# Tuning a minibinder against an Arachnia monooxygenase

The target, antibiotic biosynthesis monooxygenase from Arachnia: MAVSLIARSECRDGARELVAGLIGAYSEHVNASPGTVRFEVHTERDNPNQFVVIECYRDEDAFKAHLADSENAVFNDKLRPLISGDASELTFLEVP

The starting binder, 64 residues long: MEELKYKNTKEMKKEVKRLIKEYAREGRSFEEMLEENFTELEQLIIKGFYKGPFLEEVEREKRR

Modelled complex:
Amino acid sequence: MAVSLIARSECRDGARELVAGLIGAYSEHVNASPGTVRFEVHTERDNPNQFVVIECYRDEDAFKAHLADSENAVFNDKLRPLISGDASELTFLEVP
Amino acid sequence: MEELKYKNTKEMKKEVKRLIKEYAREGRSFEEMLEENFTELEQLIIKGFYKGPFLEEVEREKRR
């Protein structure tokens, strides 16, 4: 069963370019994994500081492998000082 | 998919921040915090976000 979710992170004022760079580089790493169906980085049209990543992993094991990848923690540690709050907000999605 | 107590991570993160301070102050491990309070899937998510913050809190307690 595929795992679908949205990750939301709002960057602090002045950090948009740095956050875009960090998330962009991380997305290349995530998308290189065969278990990743999509990892697509966006910002909200009316709030370009609000990053939204559309994620899908082919199954639960692929998602767990993504979470266990050491680059996941490295990325989150680098991101944390640049965003409002202390971590990205994840929302898991289901087929209706 | 493995059961999650939270439909999004907002409330989970609030609880994690509280527990980090409690466990670090008591000299208990991050792994113990995870095992006692969260499901397996939640533990994996929290490791990615909060291992660093937990270690920082441990260092803060050592300086106190």

The site on the target combines a helical surface (including F63, K64, L67, N76 and R80), a loop (D86 to S88) and a strand (E89 to F92). The binder's N-terminal loop and first helix meet the strand and loop, while its third helix lies across the site.

All structures and outcomes here are computed predictions, untested by experiment. Each variant is compared with the parent sequence, meaning the best design so far.

## 1. F49M

Q: If F49M is made, is the predicted binding stronger or weaker?

A: Stronger. In the third helix, methionine keeps phenylalanine's packing against target A87, S88 and L90, but gives up contact with target N76 and a backbone hydrogen bond to R80. Binder I45 now reaches target L90, so the flexible chain may let the helix settle better. F49M is carried forward.

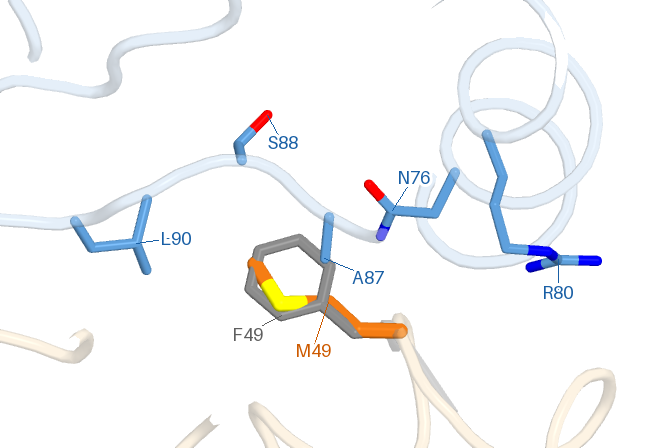
F49M, with the old side chain gray, the new one orange, and target N76, R80, A87, S88 and L90 blue. These views use one predicted model apiece and draw its polar contacts as dashes; only those that persist from model to model count as bonds in the text.

## 2. M1V/I45S

Q: Is M1V/I45S a stronger or a weaker candidate?

A: Much weaker, by prediction, with no reliable placement on the target. In the parent sequence, M1 touches target V3, E60 and F92, and I45 rests on target L67 and L90. Serine plausibly strips away hydrophobic packing, though neither substitution is tested alone.

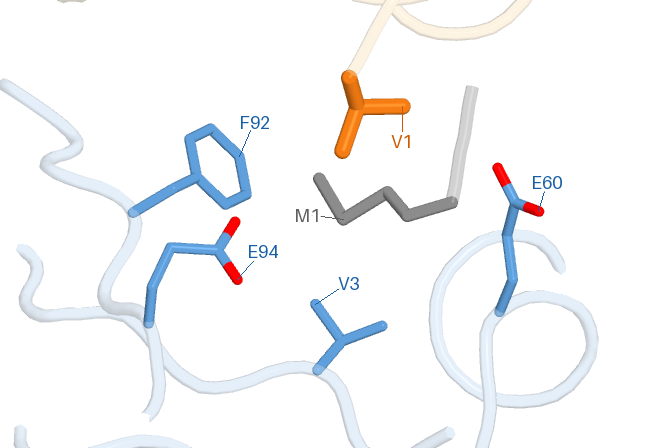
M1V, laid onto the earlier design's pose, with target V3, E60 and F92.

## 3. G48L/G52Y

Q: Suppose G48L/G52Y is introduced. What happens to binding?

A: It is predicted to weaken sharply, and the docking becomes uncertain. Both glycines sit in the third helix, where G48's backbone hydrogen-bonds to target N76 and G52 grazes target R80. Bulk at either position may hold the helix away.

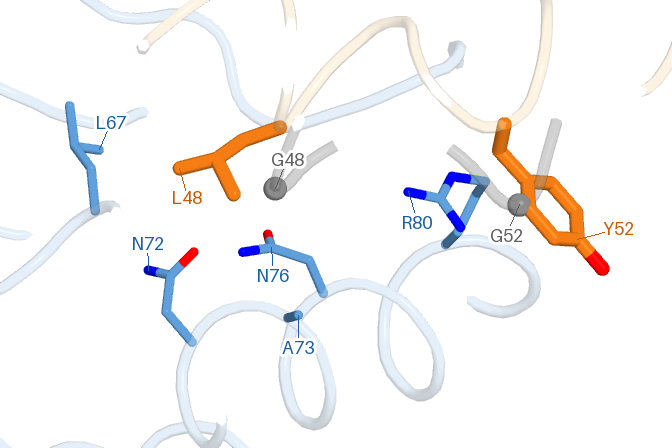
G48L/G52Y with target L67, N76 and R80.

## 4. I45K/E56N

Q: With I45K/E56N, would you expect a stronger or weaker binder?

A: Far weaker, as computed, and no clear complex emerges. Binder E56 only brushes target R80, whereas I45 sits against target L67 and L90. A charge among those leucines is the likelier cause, but the pair leaves this unproven.

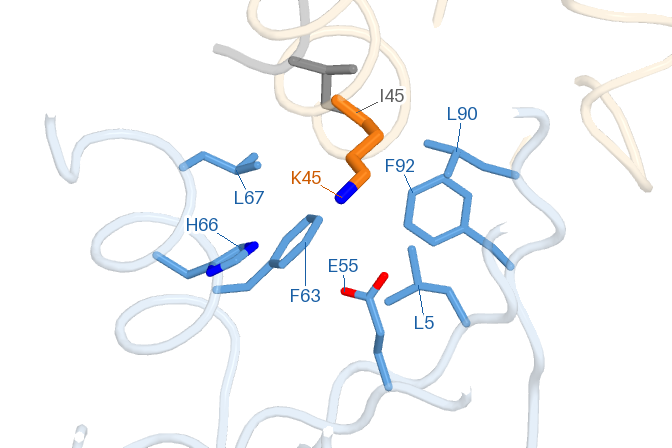
I45K with target F63, L67, L90 and F92.

## 5. N8F

Q: Does N8F make a stronger or a weaker candidate?

A: A much weaker one, the prediction says. In the binder's loop, N8 hardly meets target E89, while F8 packs against target L90 and pairs with its backbone. However, binder M1 leaves target V3 and F92, and binder T9 loses a hydrogen bond to target L90. The ring may rearrange the loop at a net cost.

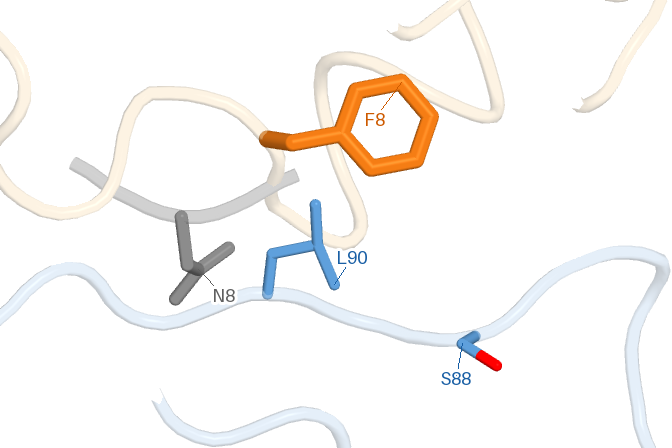
N8F, with the old binder laid onto the new pose, beside target S88 and L90.

## 6. K13E

Q: Suppose the binder carries K13E. How does binding respond?

A: It is expected to weaken. From the first helix, K13 hydrogen-bonds to the backbone of target A87 and S88 and forms a salt bridge with target E89. Glutamate instead puts a negative charge near target D86, which also loses its contacts with binder Y50. Repulsion and lost bonds probably outweigh the new contacts made by the binder's loop.

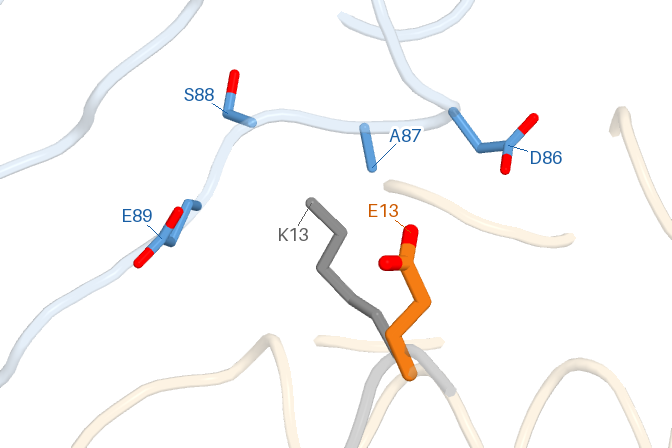
K13E with target D86, A87, S88 and E89.

## 7. I45Y

Q: If I45Y is made, is the result stronger or weaker?

A: Predicted binding is far weaker, with no dependable bound arrangement. Isoleucine fits against target L67 and L90, where a large ring with a polar tip may have no room.

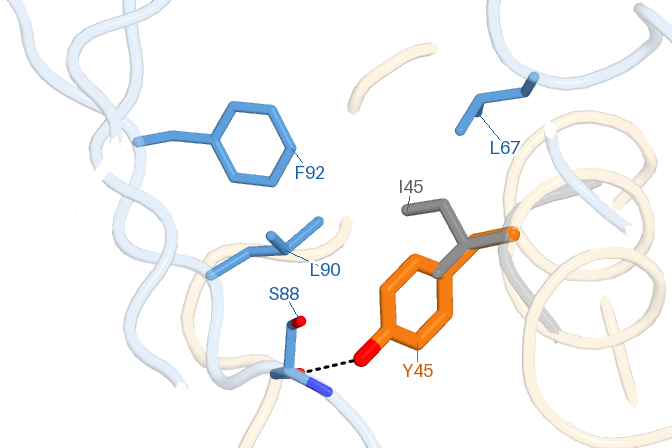
I45Y with target L67, L90 and F92.

## 8. M49L

Q: Would M49L be a stronger or a weaker candidate?

A: Much weaker, as modelled, and the binder finds no convincing position. Leucine is also hydrophobic, but its shorter, branched chain may be unable to follow methionine's path along target A87, S88 and L90.

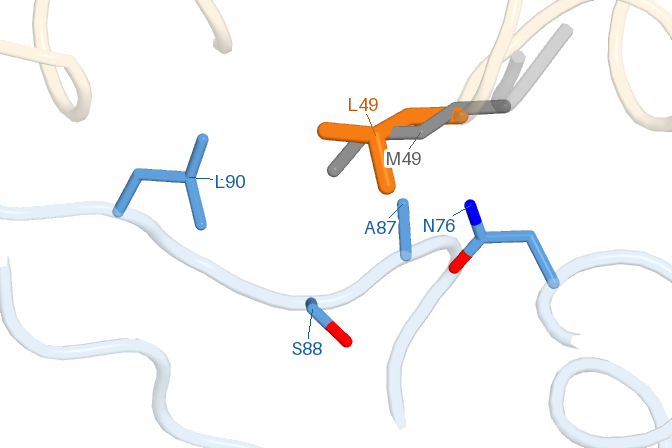
M49L with target A87, S88 and L90.

## 9. M1L/Y50H

Q: Suppose M1L/Y50H is introduced. What becomes of binding?

A: It falls steeply in the prediction, leaving the complex ill defined. Binder M1 contacts target V3, E60 and F92, while binder Y50 lies against target D86 and A87 and hydrogen-bonds to D86. Histidine may be too short for that bond, but the two effects cannot be separated.

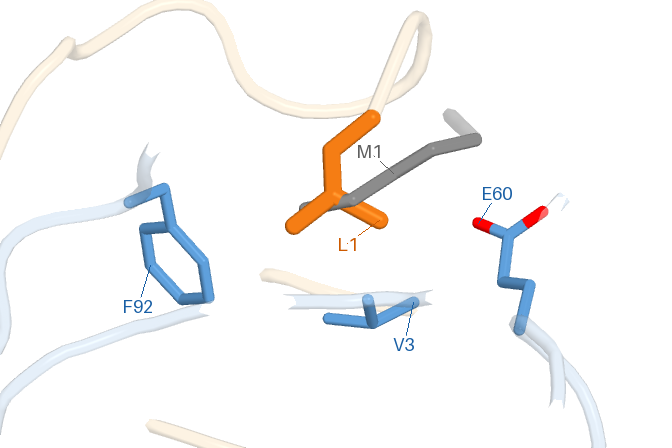
M1L with target V3, E60 and F92.

## 10. K7S/R10K reversed: K7S/R10R

Q: Would you call the K7S/K10R variant a stronger or weaker binder?

A: Stronger, by prediction. Binder K7 has no lasting contact, whereas S7 pairs its backbone with that of target F92. R10 replaces lysine's backbone hydrogen bond to target E89 with packing and a salt bridge, and binder N8 gains hydrogen bonds to target E89 and L90. Together the substitutions appear to fasten the loop along the target's strand, and both are carried forward.

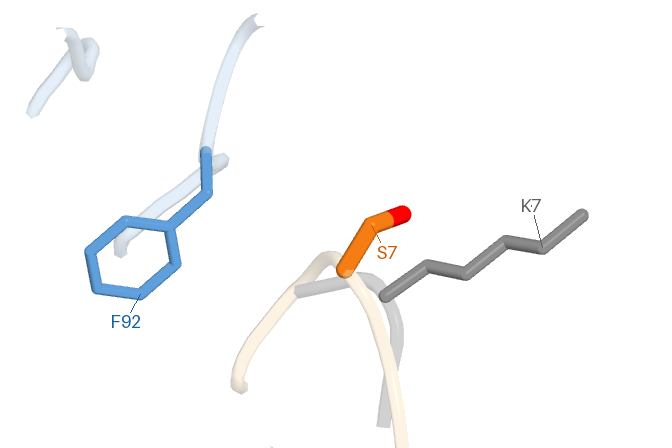
K7S with target F92.

## 11. L4T/G52K

Q: Is L4T/G52K a stronger or a weaker candidate?

A: Stronger, it seems from the prediction. T4 gives up most of leucine's contact with target F92, while K52 packs against target D77, which glycine only skims. A positive side chain plausibly suits that acidic neighbor, although neither substitution earns the credit alone. Both join the parent sequence.

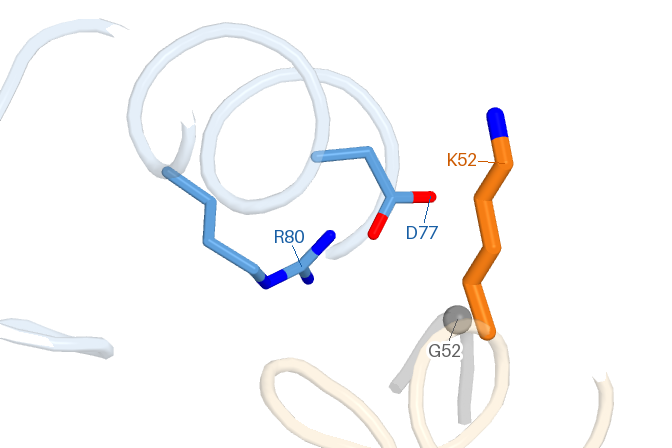
G52K with target D77 and R80.

## 12. R10E/G48V

Q: Suppose R10E/G48V is made. What happens to binding?

A: It is predicted to drop greatly, with no trustworthy docking. Glutamate reverses the charge that pairs with target E89, and valine adds bulk where the binder's backbone meets target N76. Either could be responsible.

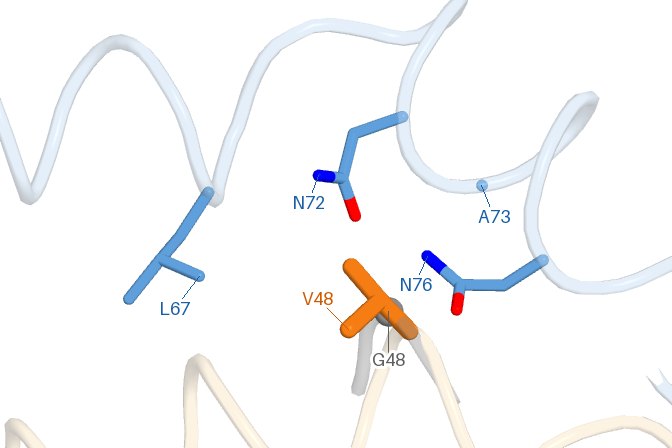
G48V with target L67, N72, A73 and N76.

## 13. N8T

Q: If N8T is made, is the binder stronger or weaker?

A: Neither; predicted binding is comparable. N8 hydrogen-bonds to target E89 and T91, and T8 to target E89 and the backbone of L90. One small polar residue apparently stands in for another. The parent sequence keeps N8.

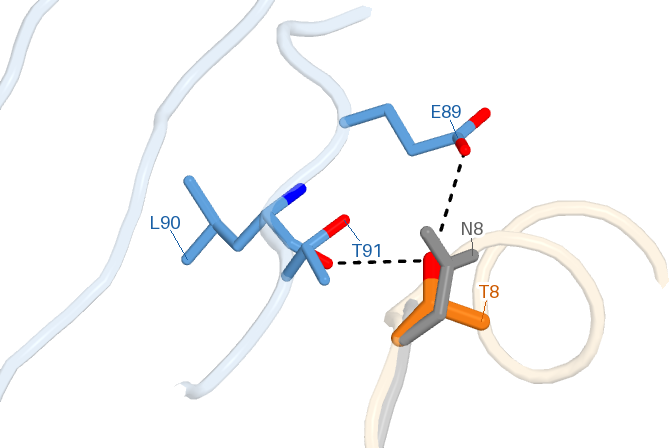
N8T with target E89, L90 and T91.

## 14. G48Y

Q: Would G48Y be a stronger or a weaker candidate?

A: Far weaker, as computed. Tyrosine packs against target L67 and A68, but the backbone hydrogen bond to target N76 disappears. Contacts also shift in the binder's loop, where N8 loses its bonds to target E89 and T91. This single substitution suggests that close approach depends on glycine's small size.

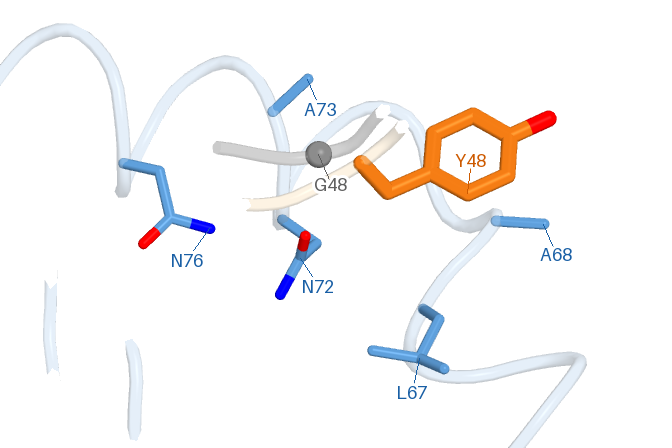
G48Y with target L67, A68 and N76.

## 15. M49E

Q: Suppose M49E is introduced. How does binding change?

A: It is predicted to weaken. In the current parent sequence, M49 has a backbone hydrogen bond to target R80 and touches target A87 and L90. Glutamate loses only the L90 contact, probably because a charged tip is a poor partner for leucine.

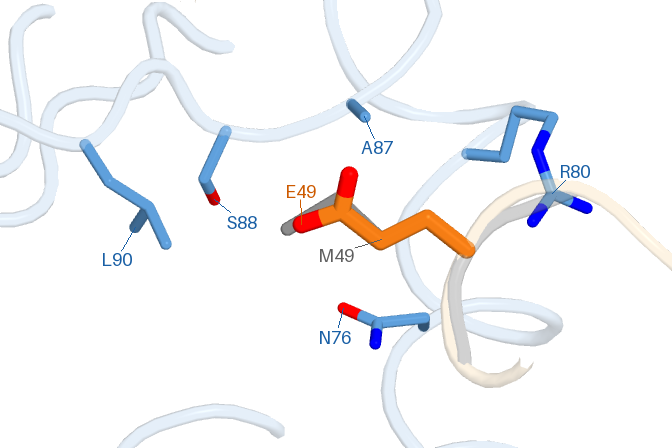
M49E with target R80, A87 and L90.

## 16. K17Y/G48F

Q: With K17Y/G48F, would you expect a stronger or weaker binder?

A: Much weaker, in the prediction. In the first helix, Y17 exchanges lysine's packing against target D86 for a hydrogen bond. F48 loses the bond to target N76 and leans on target L67 and A68. The resemblance to G48Y points to position 48, leaving the effect of K17Y unknown.

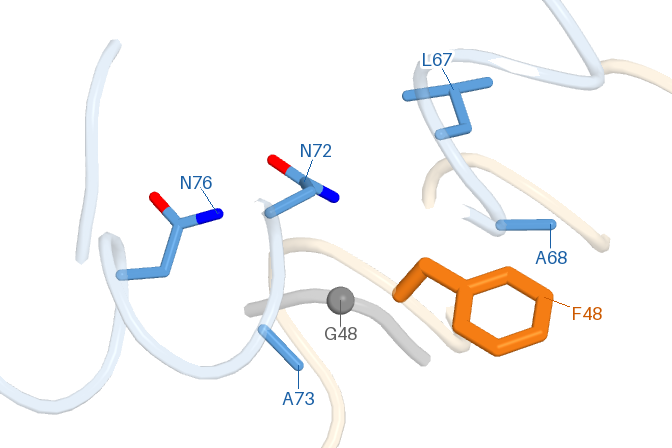
G48F with target L67, A68 and N76.

## The best design and what the target wants

The best design is variant 11, F49M/K7S/K10R/L4T/G52K, which is predicted to bind far better than the start and has a confidently modelled interface.

Its sequence: MEETKYSNTREMKKEVKRLIKEYAREGRSFEEMLEENFTELEQLIIKGMYKKPFLEEVEREKRR

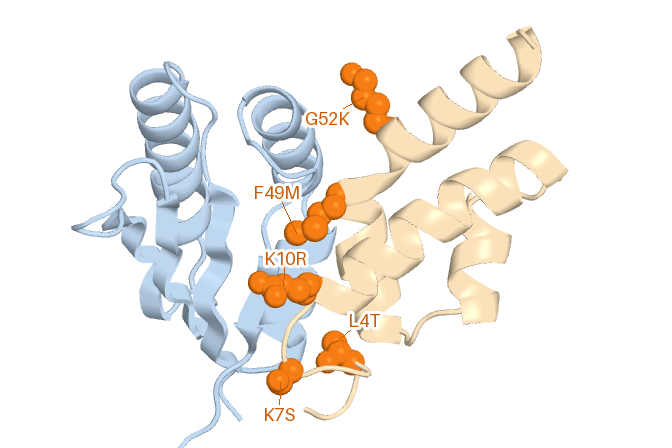
The final complex, with the target pale blue, the binder pale orange and the side chains that differ from the start as orange spheres.

The predictions favor a third helix with closely fitted hydrophobic side chains: binder L41, L44, I45 and M49 cover target F63, L67, A87, L90 and F92. Isoleucine does best among the residues tried at 45, methionine at 49 and glycine at 48, where the backbone bonds to target N76.

Around this core, they favor positive side chains near the target's acidic D77, D86 and E89, as at binder positions 10, 13, 17 and 52, although only K13 is tested alone. Binder Y50 supplies a hydrogen bond to target D86. Binder positions 7 to 9 hydrogen-bond along the target's strand, with a small polar residue preferred at 8.

They disfavor bulk at binder position 48, an aromatic ring at 8, polar or oversized residues at 45, leucine or glutamate at 49, and negative charge facing target D86 and E89.